A phenylalanine set among aspartates and glutamates marks this site on a bacterial PIN domain-containing protein. Our binder is a 69-residue helical miniprotein. All structures and binding effects here are computed, not measured, and may be mistaken.

Target: MRQPQSSARSHAAIVVDTSVIINLNATAHATEIIRAYGVTLCASDVVRDELILDRINGRNDGELAQRLVQEGLLEFLAFDEEAEQLFESLVGGPAEMTLDDGEAATLAVAVSLNRTAVIDERKAIKISSERFPGLELMATADILRSDEVFAALGSEGIADALFRGLKGARMAVPERLHDWVVELLGERIVECRSLPAALRQVRK

Starting binder: MTDQERRRRRLRAILREMRANGVPSDFWLVRMVMRLIGSDNITDADVAVVRALFRRFKRRRRRRRRRRR

Predicted starting complex, target first:
Amino acid sequence: MRQPQSSARSHAAIVVDTSVIINLNATAHATEIIRAYGVTLCASDVVRDELILDRINGRNDGELAQRLVQEGLLEFLAFDEEAEQLFESLVGGPAEMTLDDGEAATLAVAVSLNRTAVIDERKAIKISSERFPGLELMATADILRSDEVFAALGSEGIADALFRGLKGARMAVPERLHDWVVELLGERIVECRSLPAALRQVRK
Amino acid sequence: MTDQERRRRRLRAILREMRANGVPSDFWLVRMVMRLIGSDNITDADVAVVRALFRRFKRRRRRRRRRRR
Repeated sequence: MRQPQSSARSHAAIVVDTSVIINLNATAHATEIIRAYGVTLCASDVVRDELILDRINGRNDGELAQRLVQEGLLEFLAFDEEAEQLFESLVGGPAEMTLDDGEAATLAVAVSLNRTAVIDERKAIKISSERFPGLELMATADILRSDEVFAALGSEGIADALFRGLKGARMAVPERLHDWVVELLGERIVECRSLPAALRQVRK
Repeated sequence: MTDQERRRRRLRAILREMRANGVPSDFWLVRMVMRLIGSDNITDADVAVVRALFRRFKRRRRRRRRRRR
């Protein structure tokens, strides 16, 4: 018999998309960040298979994912019945309203489990907000900005992680976090071509 | 032939094509197709979604092959 505990929120799983794993890997601090954040990561088996297939192109994101599973920091989940039905609805229909497989699977699992989804892609965020307004959303950058990660890495460690994610994986950062990125990176921001050009220029 | 038998036959053809393309048996789409084949209530939408998903998978594999060249 399972009993929810009063501290379940501090240890509650978050559901991550493929890009979140790729972005965290690019920081070169993935395991340290995830341990410090203190929340177990979950992901759909759709995401697992995307990461495995990308191994062939010289990327090691699948190796990180397998290491995180071995360490108890990541769990891959098969669809339950509700998640599978949601997934089909998210990948079907008009092309303008459909999501990539990994994004659709992430939202479907997160809604089915009533857990926070971590998604960096703008179309997926928009569709989620319209279709599932009660679903909590995060970006990878929110994990990096957390108090727990700051306590473990310090401002310079976070700056290094963020810089590497932006350069190495072209990590997206939501507009609400742009001032934080500018403050943290300072002059290094000019090298981060995934960010809007306005951010990479001298502020007024 | 019933609509269910026709839909199941189409899903089996897609499954055979996936296996011919070297798709592992534990791949998530293979498992989904196998579950649908065993279902009593296959819809035309199910078949269309599976076909679209397999098309997306094939495009991703072609892009990876081009990068190697």

Every swap is made in the binder, and each mutant is compared with the best design so far.

## Position 57

Problem. Phe57, in helix 3, rests against target Leu53. With tyrosine in its place, is predicted binding diminished?

Solution. Yes, greatly, and no reliable complex emerges. The added hydroxyl may be awkward to accommodate beside a nonpolar partner.

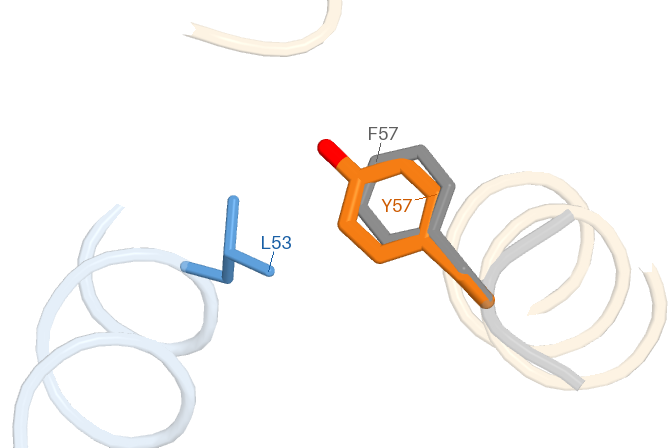
Tyrosine in place of Phe57, overlaid on the earlier pose by target Leu53 (old side chain gray, new orange, target blue). These views use one predicted model apiece and draw its polar contacts as dashes; the text follows the consensus of the predictions, so the two can differ.

## Positions 60 and 64

Problem. In helix 3, Arg60 forms salt bridges with target Glu50 and Asp101; Arg64 pairs with target Asp54 and touches Leu53 and Asn57. Does leucine in place of both favour or disfavour predicted binding?

Solution. It strongly disfavours it, leaving the pose uncertain. Leucine cannot form salt bridges, a likely cost on this acidic surface.

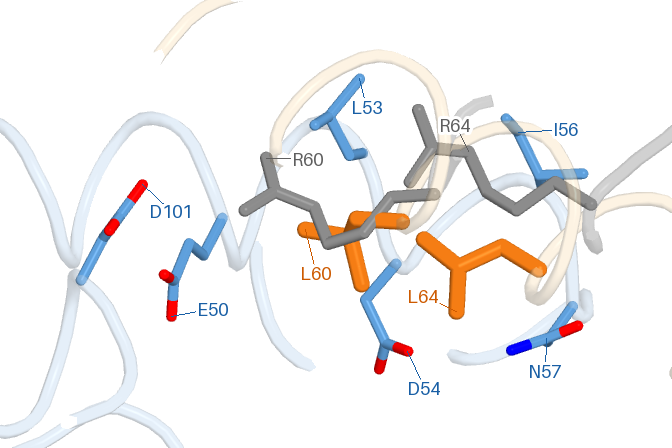
Leucines in place of Arg60 and Arg64, with target Glu50, Asp54 and Asp101.

## Positions 53 and 64

Problem. The binder's Leu53, in helix 3, touches target Phe87 and Val91, while Arg64 pairs with target Asp54. Is predicted binding better with serine in place of Leu53 and tyrosine in place of Arg64, or not?

Solution. Better, yes, and both carry forward. Ser53 hydrogen-bonds to target Asp101, and Tyr64 lies against target Asn57, making a backbone hydrogen bond. Binder Val49 now reaches target Val91, and Phe27 reaches target Ile52. Either swap could be responsible.

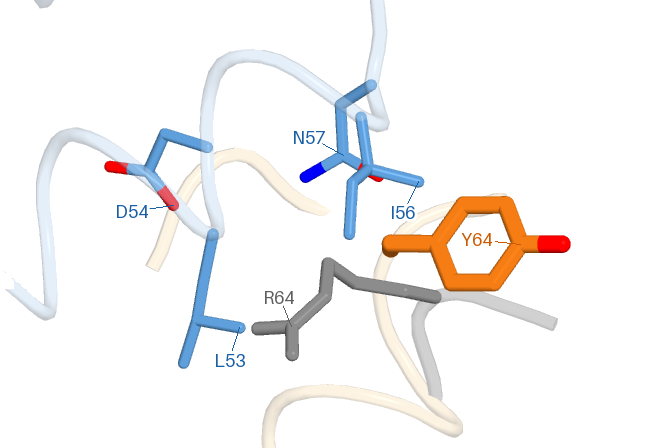
Tyrosine in place of Arg64, with target Asp54 and Asn57.

## Positions 35 and 68

Problem. Arg35, in helix 2, pairs with target Glu84; Arg68 has no regular partner. What happens to modelled binding with glutamine in place of each?

Solution. It deteriorates sharply, with no dependable pose. The lost salt bridge is the likelier cause, though neither swap is tested alone.

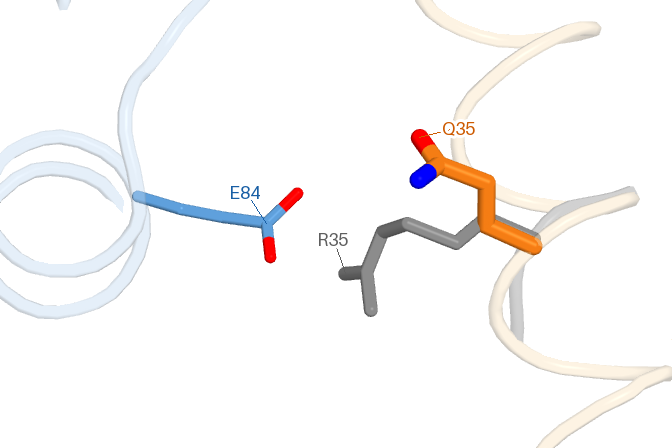
Glutamine in place of Arg35, overlaid on the earlier pose by target Glu84.

## Positions 31 and 69

Problem. Arg31, in helix 2, pairs with target Asp45 but lies near target Arg48; terminal Arg69 makes no lasting contact. Do aspartate in place of Arg31 and phenylalanine in place of Arg69 diminish predicted binding?

Solution. Yes, severely, and the placement becomes unreliable. Repulsion from target Asp45 may outweigh any attraction to Arg48.

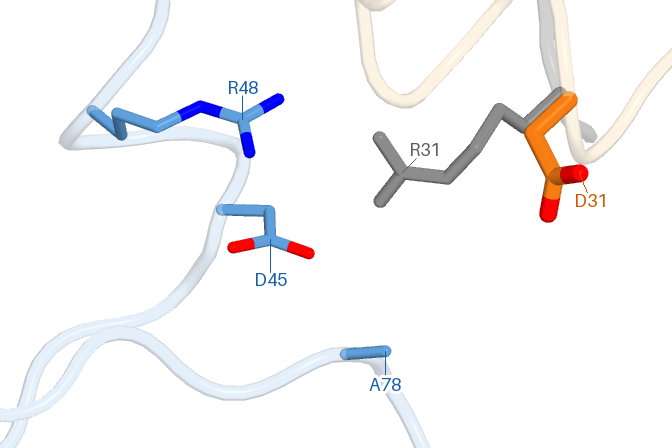
Aspartate in place of Arg31, overlaid on the earlier pose by target Asp45 and Arg48.

## Position 53

Problem. Ser53 hydrogen-bonds to target Asp101. Comment on whether lysine in its place favours or disfavours predicted binding.

Solution. It heavily disfavours it, and no clear pose forms. The charge suits an aspartate, but the long chain may fit poorly beside target Phe87 and Val91.

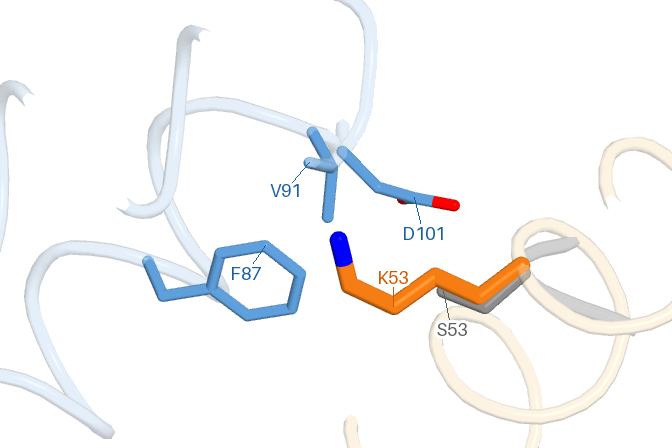
Lysine in place of Ser53, overlaid on the earlier pose by target Phe87, Val91 and Asp101.

## Position 45

Problem. Ala45, in helix 3, has no regular partner. Is modelled binding better with glutamate in its place, or not?

Solution. Not. It is much worse, without a settled pose. Nearby target Glu88 plausibly repels the new acid.

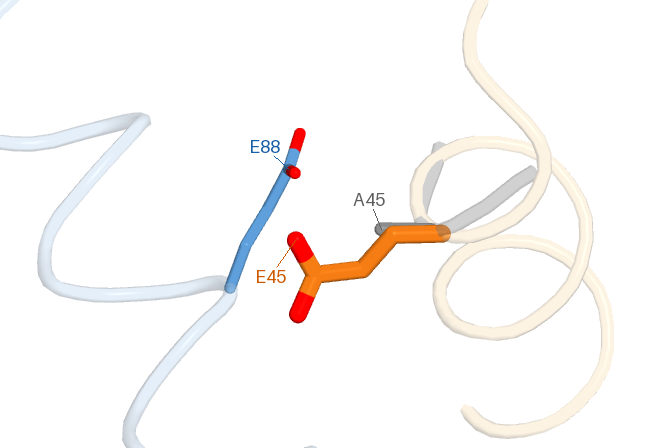
Glutamate in place of Ala45, overlaid on the earlier pose by target Glu88.

## Positions 27 and 64

Problem. Loop residue Phe27 touches target Asp49, Ile52 and Leu53; Tyr64 meets target Asn57. What happens to predicted binding with serine in place of Phe27 and arginine in place of Tyr64?

Solution. It falls steeply, and the pose is in doubt. The starting design docks with Arg64, so suspicion falls on losing the ring at 27.

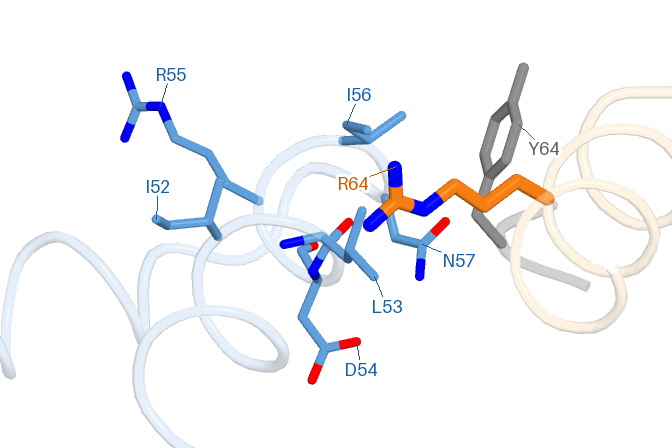
Arginine in place of Tyr64, overlaid on the earlier pose by target Asp54 and Asn57.

## Positions 27, 35 and 65

Problem. Phe27 covers target Asp49, Ile52 and Leu53, Arg35 pairs with target Glu84, and Arg65 grazes target Asn57. Is predicted binding diminished by serine in place of Phe27 and Arg65, and isoleucine in place of Arg35?

Solution. Yes, drastically, with no trustworthy complex. Losing either the ring or the salt bridge could explain it.

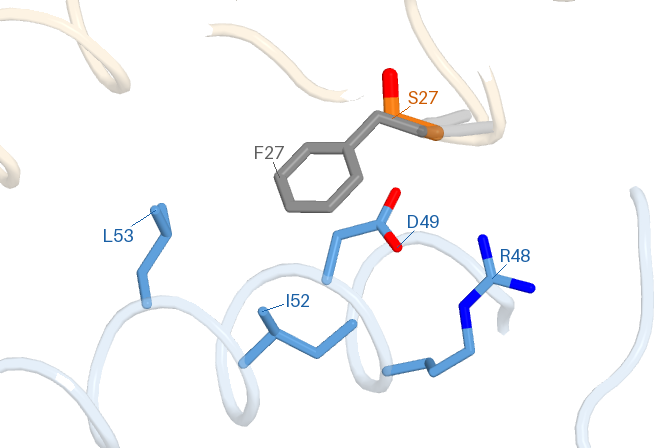
Serine in place of Phe27, overlaid on the earlier pose by target Asp49, Ile52 and Leu53.

## Position 45 again

Problem. Ala45 still lacks a steady contact. Does leucine in its place favour or disfavour predicted binding?

Solution. It favours it, and we keep the swap. Leu45 lies against target Glu88, probably adding contact without glutamate's repulsion. The gain comes despite binder Phe27 leaving target Ile52 and Arg60 losing its salt bridge to target Glu50.

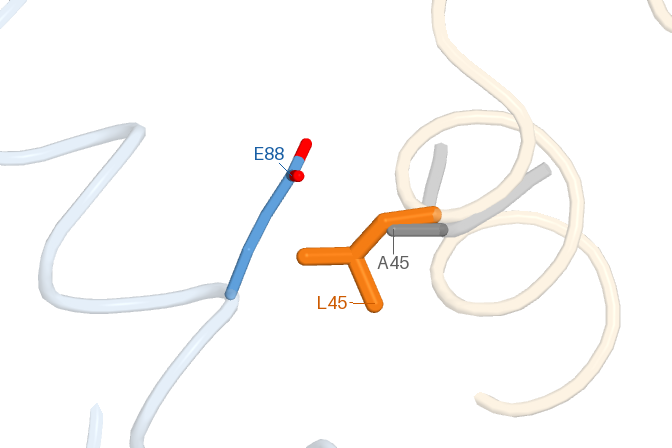
Leucine in place of Ala45, with target Glu88.

## Positions 28, 56 and 57

Problem. Trp28, in helix 2, nestles among target Asp45, Val46, Asp49, Phe79, Phe87 and Asp101. Arg56 pairs with target Asp101, while Phe57 currently lacks a steady partner. Is predicted binding better with arginine in place of Trp28 and tyrosine in place of both Arg56 and Phe57, or not?

Solution. Not. It is far worse, with no secure pose. Arginine probably cannot fill the tryptophan's pocket, but a salt bridge also goes, and Tyr57 has already fared badly alone.

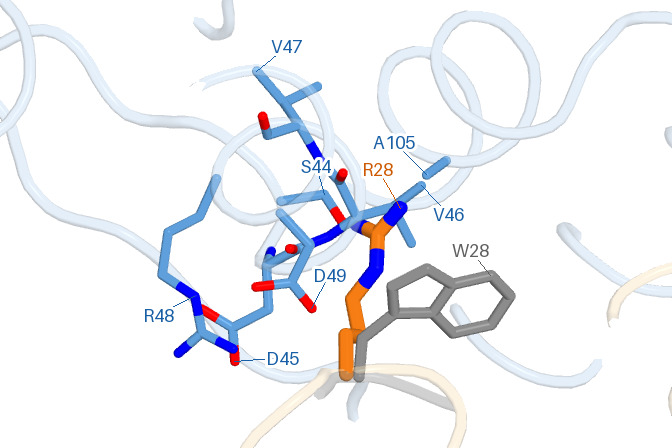
Arginine in place of Trp28, overlaid on the earlier pose by target Asp45, Val46 and Asp49.

## Positions 46, 64 and 65

Problem. In helix 3, Asp46 sits near the like-charged target Glu88, Tyr64 brushes target Ile56, and Arg65 has no firm contact. What happens to modelled binding with methionine in place of Asp46 and Arg65, and phenylalanine in place of Tyr64?

Solution. It deteriorates greatly. Phe64 meets target Leu53, Asp54 and Asn57, while Met46 and Met65 only skim target Glu88 and Ile56, respectively. Binder Leu45 loses target Glu88, but other contacts return, so the size of the drop is unexplained.

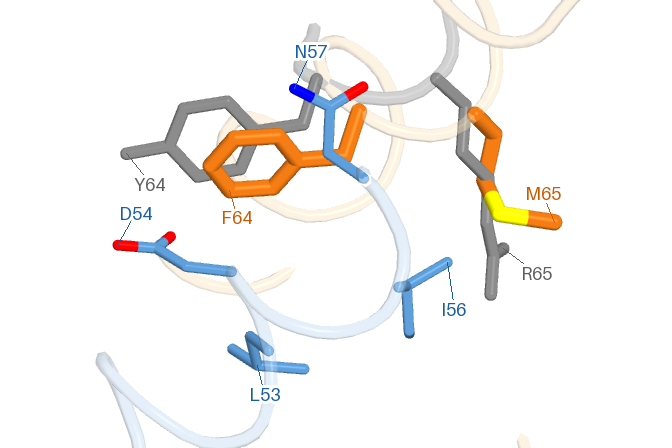
Phenylalanine in place of Tyr64 and methionine in place of Arg65, with target Leu53, Ile56 and Asn57.

## Positions 27 and 60

Problem. Phe27 rests on target Asp49 and Leu53; Arg60 lightly touches target Glu50 and Asp54. Do histidine in place of Phe27 and aspartate in place of Arg60 diminish predicted binding?

Solution. Yes, by a wide margin, and docking is uncertain. Asp60 would face target acids, making repulsion a plausible cause.

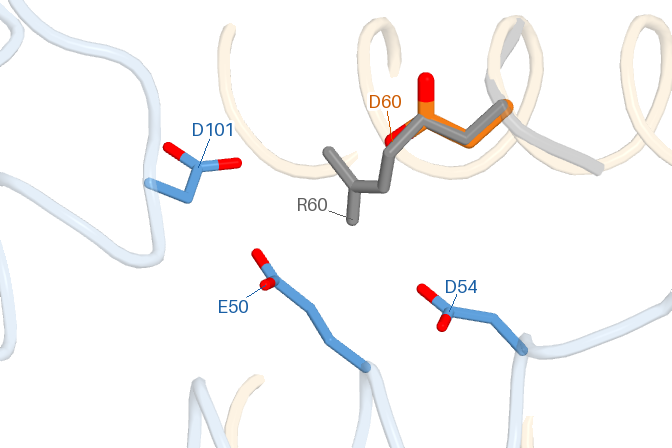
Aspartate in place of Arg60, overlaid on the earlier pose by target Glu50, Asp54 and Asp101.

## Positions 28, 56 and 57 again

Problem. Trp28 fills its pocket by target Val46 and Phe87, Arg56 pairs with target Asp101, and Phe57 has no steady partner. Comment on whether methionine in place of all three favours or disfavours predicted binding.

Solution. It strongly disfavours it, giving no convincing pose. Methionine offers neither a broad ring nor a charge, and either loss may matter.

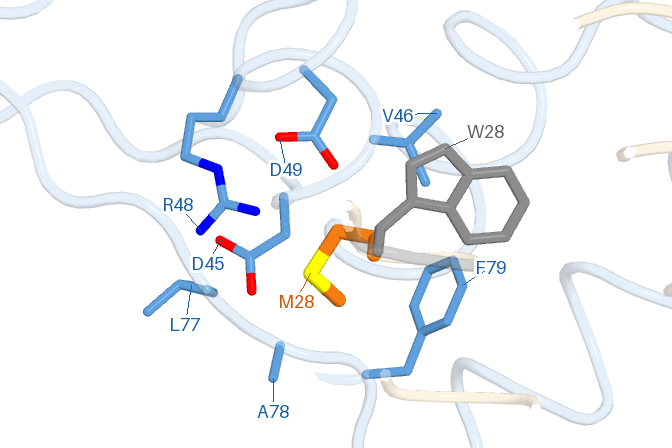
Methionine in place of Trp28, overlaid on the earlier pose by target Val46, Asp49 and Phe79.

## Positions 31 and 33

Problem. Arg31 pairs with target Asp45, near Arg48; Val33, also in helix 2, makes no lasting contact. Is predicted binding better with glutamine in place of Arg31 and alanine in place of Val33, or not?

Solution. Not. It is much worse, and the pose is unresolved. Both replacements of Arg31 remove its salt bridge, a likely cause, although Ala33 might also loosen the binder's fold.

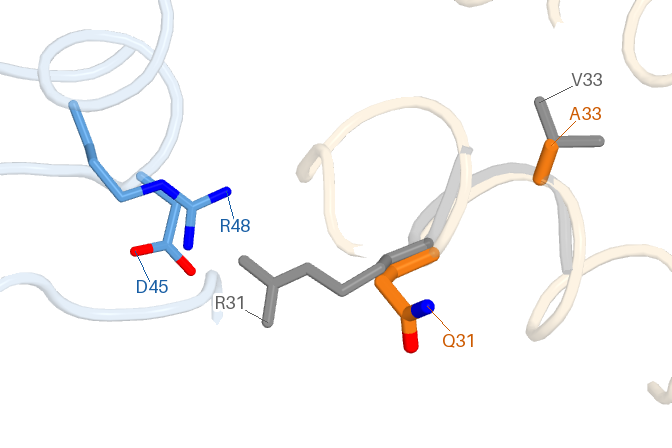
Glutamine in place of Arg31 and alanine in place of Val33, overlaid on the earlier pose by target Asp45 and Arg48.

## Positions 27, 36 and 46

Problem. Phe27 touches target Asp49 and Leu53, Leu36 in helix 2 grazes target Glu84, and Asp46 lies near target Glu88. What happens to predicted binding with histidine in place of Phe27, tyrosine in place of Leu36 and glutamine in place of Asp46?

Solution. It improves, and all three stay. Tyr36 leans on target Glu84, and both Tyr36 and Gln46 hydrogen-bond to target Glu88. His27 retains target Asp49, binder Met32 shifts from target Glu88 to Phe87, and Leu45 reaches target Gly92. Trading repulsion for hydrogen bonds probably helps, though no swap is isolated. Histidine's acceptance here points to Asp60 as the earlier liability.

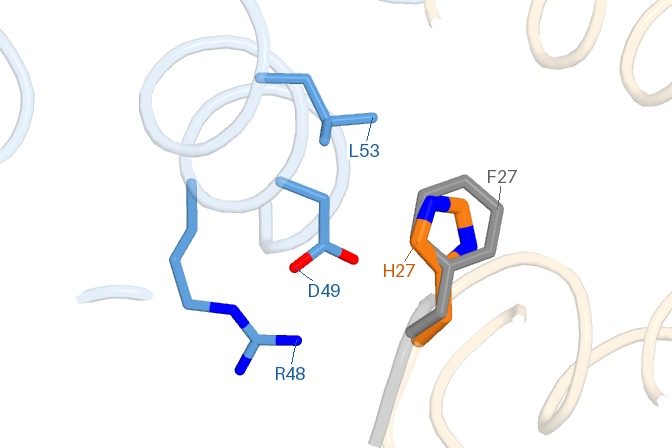
Histidine in place of Phe27, with target Arg48, Asp49 and Leu53.

## What the target wants

The best design overall carries His27, Tyr36, Leu45, Gln46, Ser53 and Tyr64, and is predicted to bind far better than the start.

Final binder: MTDQERRRRRLRAILREMRANGVPSDHWLVRMVMRYIGSDNITDLQVAVVRASFRRFKRRRRRYRRRRR

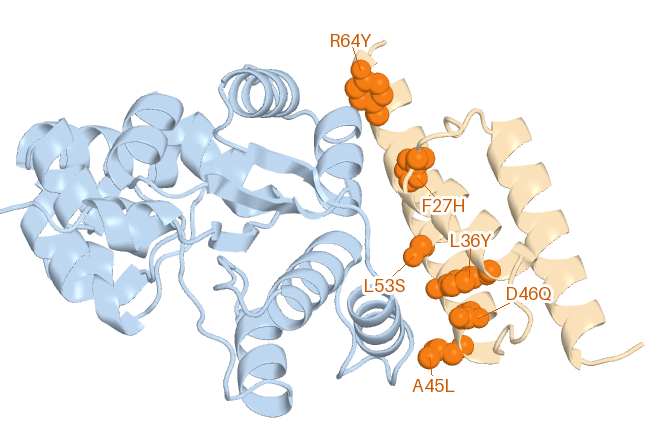
The final complex, target pale blue and binder pale orange, with changed side chains as orange spheres.

The predictions favour a nonpolar centre ringed by partners for the target's acids. Binder Trp28 fills the pocket by target Val46 and Phe87, with binder Met32 and Val49 also covering that phenylalanine. Binder arginines 31, 35, 56 and 60 pair with target Asp45, Glu84, Asp101 and Glu50/Asp54, respectively, although their replacements are only tested alongside other swaps.

Around target Glu88, the models prefer neutral binder side chains: leucine at 45 and hydrogen-bond donors at 36 and 46. They also favour a small polar residue at 53, a ring at 27 and phenylalanine at 57. Tyr64 ends without a steady contact, so its role is uncertain. Avoid acids at 31, 45 and 60, lysine at 53, tyrosine at 57, and giving up the tryptophan.